# Antibody variants against a YlbF family regulator

Target, a YlbF family regulator: MNLLEDNSAVMGKTRDLCETIANDSYYREVFQKVEKFLGDDEARLSYQSVHESGQALNQKQQSGLQLSDSEIAEFEGARTQLLNNPIASDFMQAQETLDALQSSVSRMVGMTLELGRVPTPEDIAQASGGGCCGGEGGGGGCGC

Starting antibody Fv, numbered sequentially along each chain: VH: QITLKESGPTLVKPTQTLTLTCTVSGFSLTRYFVHWIRQPPGKALEWLGVIDGSGKTLYNAAFMSRLTITKDNSKNQVVLTMNNMDPVDTATYYCARSDFLSLRFDYWGQGTLVTVSS VL: DIQMTQSPSSLSASVGDRVTITCKASQDIYKVLAWYQQKPGKAPKLLIYDATSLQTGVPDRFSGSGYGTDFTFTISSLQPEDIATYFCQQYLFLVTTFGQGTKLEIK

This is the structural model for those sequences.
């Protein structure tokens, strides 16, 4: 059986994980903040507009063109207004929370594939803190 | 937890190409920007460049002829390549995160010292 | 590029003193200025953003003020653990620049 097929044991457990996430009371609140943002035209369009105008101004800078004082002032005002919008602020926090979850799950899976075994707390700590030799990733002596 | 970690060679000979990898965790490279910054010993920080969520780059004009930043979103890696290294390029190299709205650096890697000498 | 000029370049003070560092931008950067602390051998740490806002987990003895071109960073009562180099950053757009830093020492 291919491990990527829908009926594999690995994909069965993956589906169970997805159900756990979808039914978790904490992540339900996070999903509600996303839904509120997607249903609020002002917050959603403002977020999109600031993102697109920022990219356009950044490309103008990279092309060697000067940005006018009015372009900068207009963008800075829009950025500040968006950051003060509670629906947009909640959405951005919710996205960061969902990214942290995805990163944690992907890290566990990725380390398992790399090590050929389930990572221990020590394995996770070593990867998070960087290297354990040469003082680059932490305190005193290490057993790299 | 949000982390960034730089890895790569710590000693490079003049004229060689430096390649550093920033491995990130706890955030998406599709939404957040990753910057490279360096600090020569005892000197001020110098911003080198950025790669945005869509993969577009912007470089410091002083370095843009020698500098390439790329990323692999699935590997959570951002790669700095800097050609034609010179002893004046000896510095601690950092990667750091910002979002598209606010370009201050809320999380930094620990940094890696790269020495350029014969 | 927008130039950031800090003063003083170094500063010596006693525990409990009020410490003030200034940063001047070569053009209007509105409130888009951050202050960082960097201890020897460590990565910089964000203390203040948007000129006056405290980053999460930063003690309230640290504060910032200013708008436009002239900015001030203050430690209200210097603690021994505050020995570090402090610097500002303008981040109005992606092309960002740093002040040269102020080395803070205890007398």
């Amino acid at each position: 059986m291919n491990l990527l097929e829908d009926n594999s044991a690995v994909m069965g457990k993956t589906r169970d994980l997805c159900e756990t996430i979808a039914n978790d009371s904490y992540y339900r609140e996070v999903f509600q903040k996303v839904e509120k943002f997607l249903g609020d035209d002002e917050a959603r369009l403002s977020y999109q507009s600031v993102h697109e105008s920022g990219q356009a101004l950044n490309q103008k800078q990279q092309s060697g063109l000067q940005l006018s004082d009015s372009e900068i002032a207009e963008f800075e005002g829009a950025r500040t207004q968006l950051l003060n919008n509670p629906i947009a602020s909640d959405f951005m926090q919710a996205q960061e929370t969902l990214d942290a979850l995805q990163s944690s799950v992907s890290r566990m899976v990725g380390m398992t594939l790399e090590l050929g075994r389930v990572p221990t707390p020590e394995d996770i700590a070593q990867a998070s803190g960087g290297g354990c030799c040469g003082g680059e990733g932490g305190g005193g002596g290490c057993g790299c | 937890q949000i982390t960034l970690k730089e890895s790569g060679p710590t000693l490079v000979k003049p004229t060689q190409t430096l390649t550093l990898t920033c491995t990130v965790s706890g955030f998406s490279l599709t939404r957040y920007f990753v910057h490279w910054i360096r600090q020569p010993p005892g000197k001020a920080l110098e911003w080198l460049g950025v790669i945005d969520g869509s993969g577009k780059t912007l470089y410091n004009a002083a370095f843009m002829s020698r500098l390439t930043i790329t990323k692999d979103n699935s590997k959570n890696q951002v790669v700095l390549t800097m050609n034609n290294m010179d002893p004046v390029d000896t510095a601690t190299y950092y990667c750091a995160r910002s979002d598209f709205l606010s370009l201050r650096f809320d999380y930094w890697g620990q940094g890696t010292l790269v020495t350029v000498s014969s | 590029d927008i130039q950031m000029t800090q003063s003083p370049s170094s500063l010596s003070a006693s525990v409990g003193d009020r410490v003030t560092i200034t940063c001047k931008a070569s053009q209007d950067i509105y409130k888009v200025l951050a202050w960082y602390q960097q201890k020897p051998g460590k990565a910089p740490k964000l203390l203040i953003y948007d000129a006056t806002s405290l980053q999460t987990g930063v003690p309230d003895r640290f504060s910032g003020s200013g708008y436009g071109t002239d900015f001030t960073f203050t430690i209200s009562s210097l603690q021994p653990e505050d020995i570090a180099t402090y610097f500002c950053q303008q981040y109005l757009f992606l092309v960002t620049t740093f002040g040269q830093g102020t080395k803070l020492e205890i007398k």

Every structure and outcome here is a computational prediction, and no binding has been measured.

## CDR-H1 and the light-chain loops

Problem 1. With H: and L: marking the antibody's heavy and light chains, and target residues unprefixed, what is the verdict on H:R31Y, H:L58H, L:K31N and L:L92W together?

Solution. Strongly detrimental, by prediction, so the start remains the working design. There, H:R31 lies against Q95 and forms a salt bridge with D99, H:L58 meets Q62, L:L92 meets I72, and L:K31 grazes E76 and T80. The variant cannot be placed reliably. Losing the salt bridge may matter, but no change can be blamed alone.

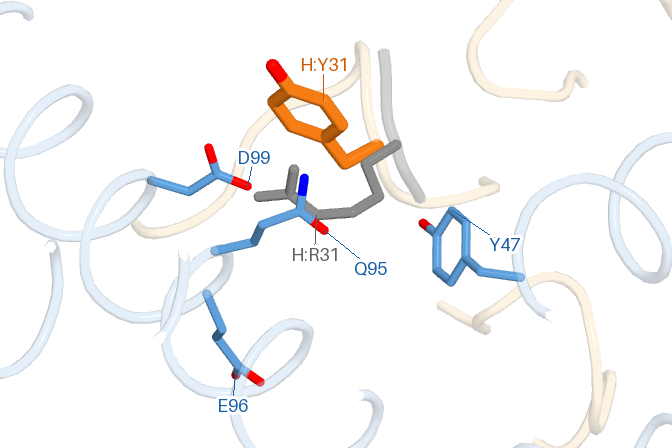
H:R31Y overlaid on the earlier pose, with the old side chain gray, the new one orange, and target Y47, Q95, E96 and D99 blue. These views use one predicted model apiece and draw its polar contacts as dashes; the text goes by what most predictions agree on, which may be fewer bonds.

Problem 2. Does the H:Y32F variant lose affinity?

Solution. No, predicted affinity is about preserved. Tyrosine hydrogen-bonds to E96, whereas phenylalanine rests against it, suggesting that the hydroxyl is dispensable. The working design keeps tyrosine.

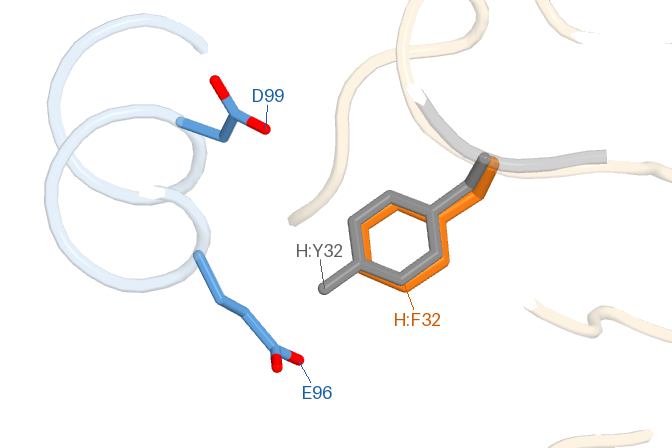
H:Y32F beside target E96 and D99.

Problem 3. Do H:Y32I, H:T57I, L:V32G and L:F93R make a tighter or a looser binder than the working design?

Solution. Far looser, as modelled, and all are dropped. The original residues hydrogen-bond to E96 and Q62, touch E76 and, through L:F93, occupy a patch formed by L57, Q61, L67, I72 and F75. No dependable pose emerges for the variant. Putting arginine's charge into that mostly hydrophobic patch is one plausible cause.

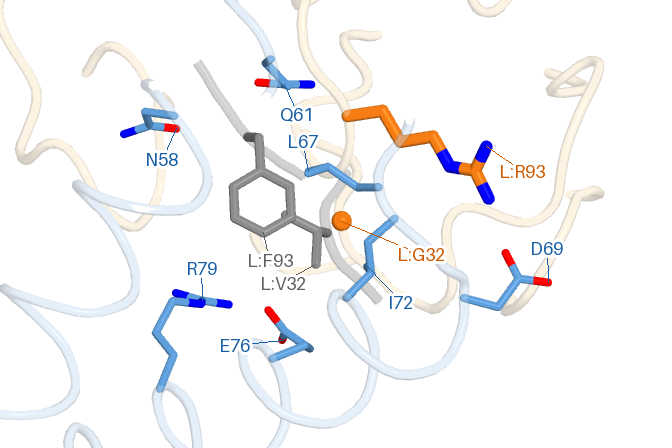
L:F93R and L:V32G overlaid on the earlier pose, near target Q61, L67, I72 and E76.

Problem 4. What is the verdict on H:G26R?

Solution. Neutral in the prediction, so glycine stays. A backbone hydrogen bond to S103 gives way to a bond to S104, while H:K5 gains one to the G129 backbone. The exchange appears roughly even.

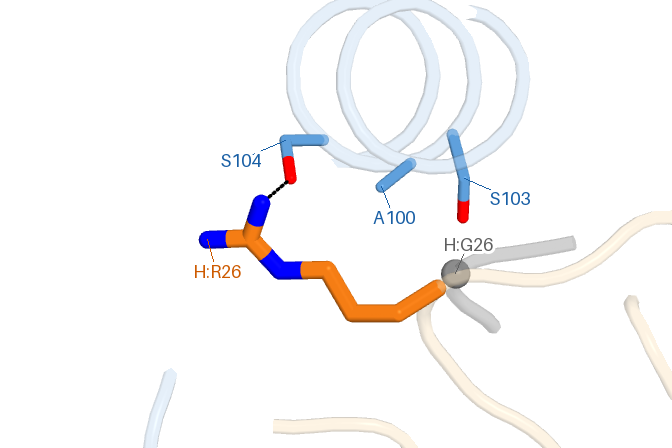
H:G26R beside target A100, S103 and S104.

## CDR-L3 and CDR-H2

Problem 5. Does L:F93L cost affinity?

Solution. No, it gains predicted affinity and enters the working design. Leucine keeps the ring's contacts with L57, Q61 and F75, though not with L67 and I72. Lost contacts do not explain a gain; perhaps the smaller hydrophobic side chain fits more comfortably.

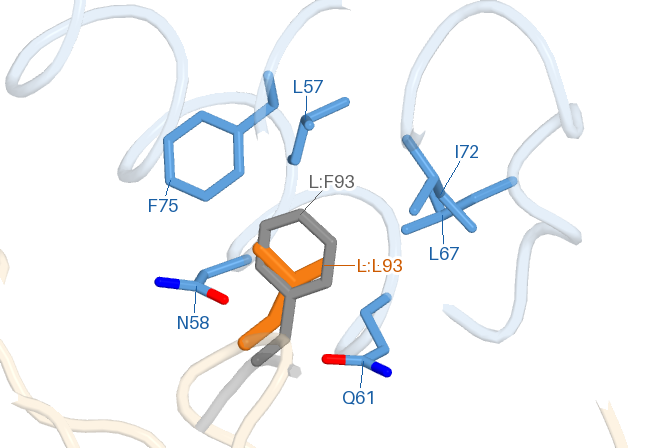
L:F93L among target L57, Q61, L67, I72 and F75.

Problem 6. Is binding tighter or looser with H:L58N and L:L94Y?

Solution. Tighter, by prediction, and both are carried forward. H:N58 retains the Q62 contact and adds packing and a hydrogen bond with target N58. L:Y94 still touches N58, reaches G54, and moves its backbone hydrogen bond from N58 to Q61. The H:Y59 backbone also bonds to Q62. This richer polar network may suit the target's cluster of amides, but the trial cannot divide the credit.

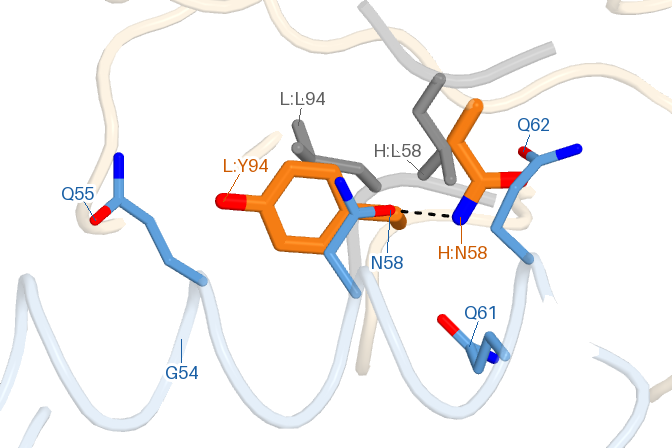
L:L94Y and H:L58N near target G54, N58, Q61 and Q62.

## Around CDR-H1 and CDR-L1

Problem 7. What is the verdict on H:F27D?

Solution. Strongly detrimental in the model, so phenylalanine stays. It only brushes D99, and aspartate makes no lasting contact. Yet the pose shifts, breaking hydrogen bonds from H:S25 and H:G26 to S103 and from H:N58 to target N58. The ring probably supports the loop's shape from within, a job that a charged group does poorly.

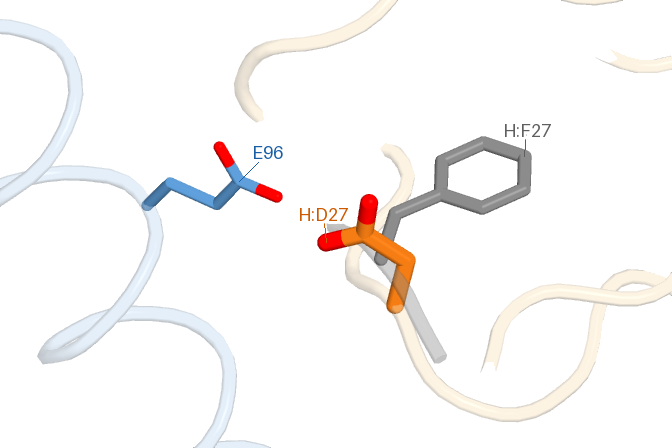
H:F27D near target E96, with the earlier binder overlaid on the new pose.

Problem 8. Does pairing H:F27E with L:L93W lose affinity?

Solution. Yes, predicted affinity falls steeply, and neither is kept. In the working design, H:F27 skims D99, while L:L93 now reaches L67 and I72 as well as L57, Q61 and F75. The variant has no trustworthy pose. Another acid may disturb CDR-H1, tryptophan may crowd the patch, or both.

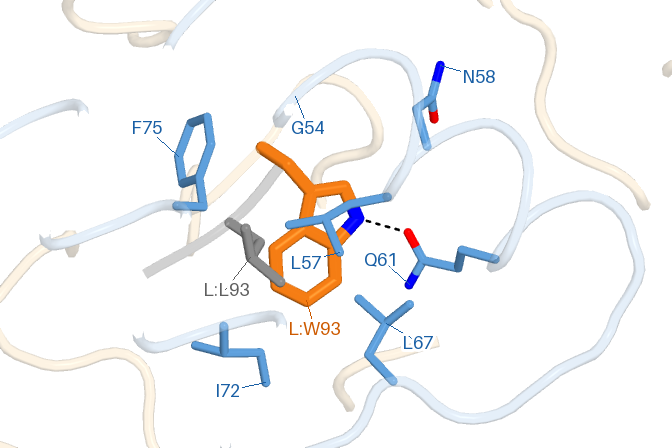
L:L93W among target L57, Q61, L67, I72 and F75.

Problem 9. Do L:K31H and L:V95S tighten or loosen binding?

Solution. They loosen predicted binding and are set aside. Histidine replaces lysine's like-charge approach to R79 with a hydrogen bond, and serine grazes Q61 as valine does. That looks attractive locally, but the pose shifts: H:R104 nears the similarly positive R79, and H:L101 leaves V50 and L82. These costs may outweigh the new bond.

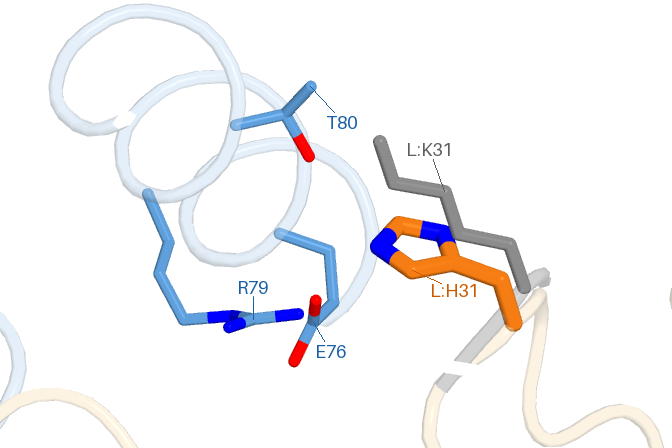
L:K31H beside target E76, R79 and T80.

## The loops around target N58 and Q62

Problem 10. What is the verdict on H:G26L, H:Y32H, H:N58Q and L:Y94A?

Solution. Beneficial, as computed, and this becomes the working design. H:L26 keeps the backbone bond to S103 and adds packing against A100, S103 and S104. H:H32 gives up the hydrogen bond to E96. H:Q58 still touches N58 and Q62, now bonding to the N58 backbone. L:A94 leaves G54 and Q61 but holds N58 through packing and a backbone bond. Elsewhere, the H:L101 backbone bonds to R79. This trial isolates none of these contributions.

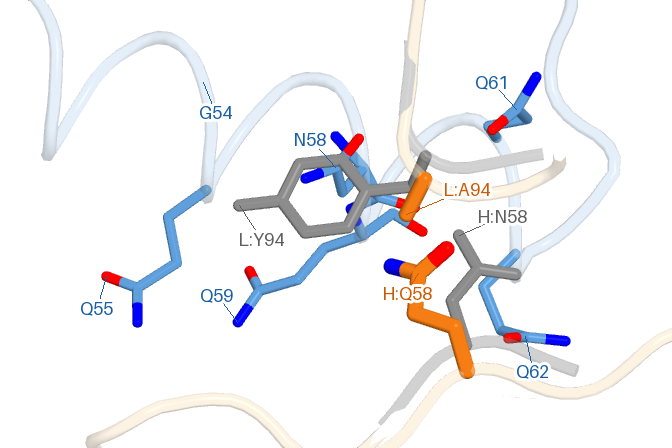
H:N58Q and L:Y94A near target G54, N58, Q61 and Q62.

Problem 11. Does the L:A94Y variant lose affinity?

Solution. Yes, predicted affinity drops, so alanine stays. Both residues touch N58 and bond to it through their backbone, but with tyrosine, H:Q58 loses its packing against N58 and H:Y59 its bond to Q62. In this setting, the smaller side chain seems to let CDR-H2 settle better.

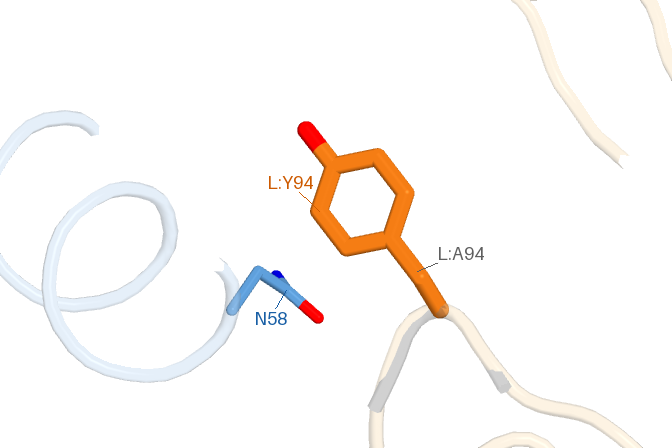
L:A94Y beside target N58.

Problem 12. Is the L:L93T variant a tighter or a looser binder?

Solution. Much looser, by prediction, and it is rejected. Leucine nestles against L57, Q61 and F75, whereas the threonine variant finds no convincing placement. Threonine is probably too short and polar for this patch.

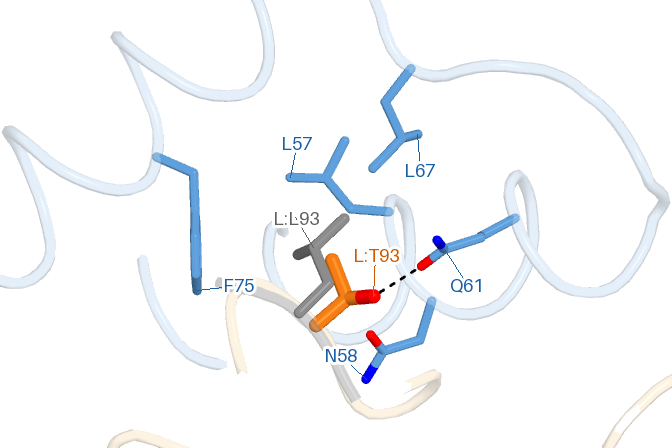
L:L93T among target L57, Q61, L67 and F75.

Problem 13. What is the verdict on H:Q58L?

Solution. Neutral, as modelled, and glutamine remains. Leucine covers N58 and Q62 without glutamine's hydrogen bond to the N58 backbone, suggesting that packing is enough here.

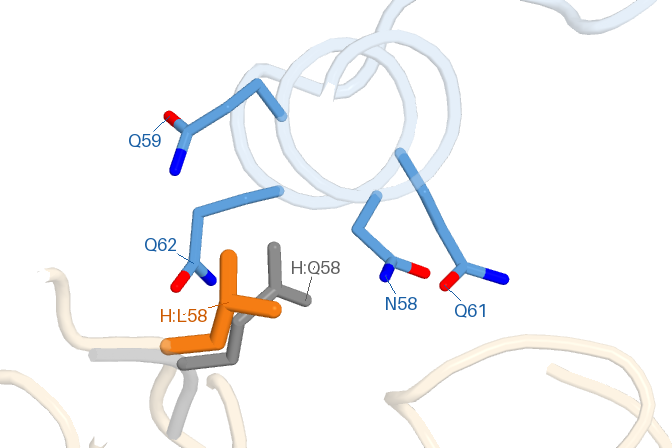
H:Q58L beside target N58 and Q62.

Problem 14. Does L:L93F cost affinity?

Solution. Yes, computed affinity is lower, and leucine stays. Phenylalanine retains L57 and F75 and reaches L67 and I72, but loses Q61. As in trial 5, the prediction prefers leucine, so fit appears to matter more than reach.

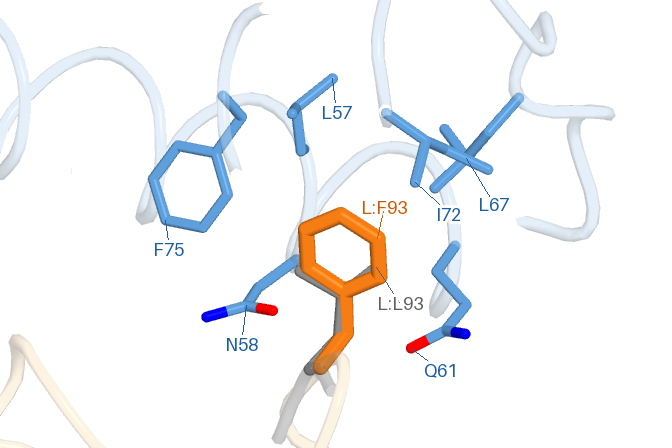
L:L93F among target L57, Q61, L67, I72 and F75.

## The surfaces around target S103 and R79

Problem 15. Is binding tighter or looser with H:L26G and L:V32Y?

Solution. Looser in the prediction, so neither is adopted. Glycine keeps the backbone bond to S103 but forfeits leucine's packing. Tyrosine presses against E76 and R79, which valine only skims, and hydrogen-bonds to E76. However, the pose shifts and L:D50 loses its salt bridge with R79. Either change could be responsible.

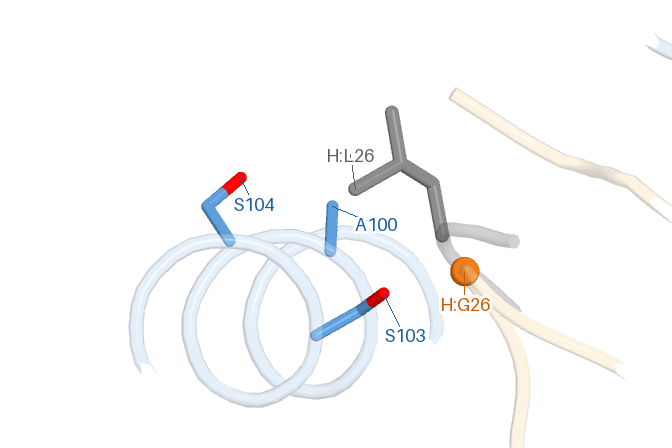
H:L26G beside target A100, S103 and S104.

Problem 16. What is the verdict on H:L26F, H:S54I, H:Y107F and L:D50E?

Solution. Neutral, by prediction, leaving the working design unchanged. H:F26 holds S103 and S104 but not A100, H:I54 loses serine's hydrogen bond to Q55, and H:107 has no lasting contact either way. L:E50 keeps the R79 salt bridge and reaches L83, but approaches the similarly negative E76. Gains and losses may cancel.

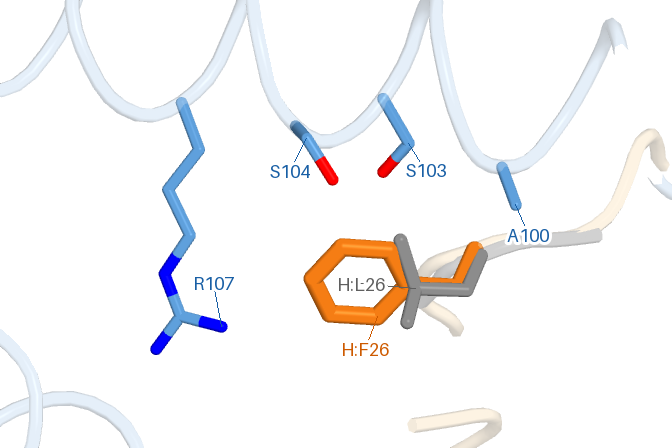
H:L26F near target A100, S103, S104 and R107.

## The whole interface

The best design comes from trial 10 and is predicted to bind far better than the start. It carries H:G26L, H:Y32H, H:L58Q, L:F93L and L:L94A.

Its sequence: VH: QITLKESGPTLVKPTQTLTLTCTVSLFSLTRHFVHWIRQPPGKALEWLGVIDGSGKTQYNAAFMSRLTITKDNSKNQVVLTMNNMDPVDTATYYCARSDFLSLRFDYWGQGTLVTVSS VL: DIQMTQSPSSLSASVGDRVTITCKASQDIYKVLAWYQQKPGKAPKLLIYDATSLQTGVPDRFSGSGYGTDFTFTISSLQPEDIATYFCQQYLLAVTTFGQGTKLEIK

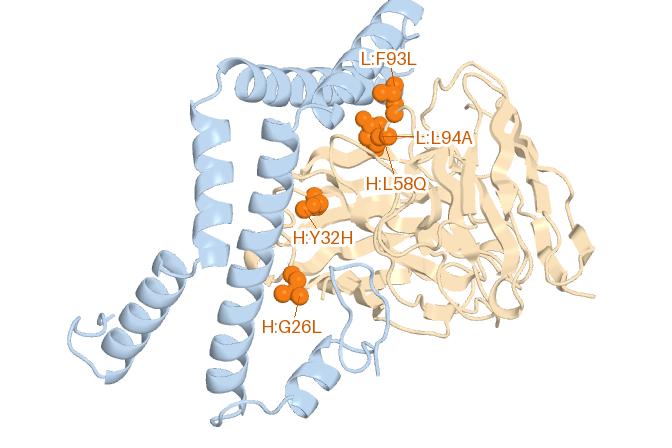
The final complex, with the target pale blue, the binder pale orange, and side chains that differ from the start as orange spheres.

What, then, does this target want? The predictions favor a medium-sized hydrophobic residue at L:93, against L57, Q61 and F75: leucine beats phenylalanine and far outdoes threonine. Next door, they favor alanine over tyrosine at L:94. H:58 accepts glutamine or leucine against N58 and Q62. A hydrophobic residue at H:26 covers S103 and S104, although its benefit is never isolated.

The modelled interface also rests on hydrophobic H:F100, against Y47, V50 and H51, and H:L101, against R79, L82, L83 and M92. Salt bridges join H:R31 to D99, H:R97 to E96 and L:D50 to R79. None of these positions is varied alone, so their importance is inferred from contacts.

The predictions argue against replacing H:F27 with an acid, even though it hardly meets the target, and against a short polar residue at L:93. Arginine and tryptophan at L:93 are also suspect, though they appear only alongside other changes. Finally, they favor preserving the pose over gaining a local hydrogen bond at its expense.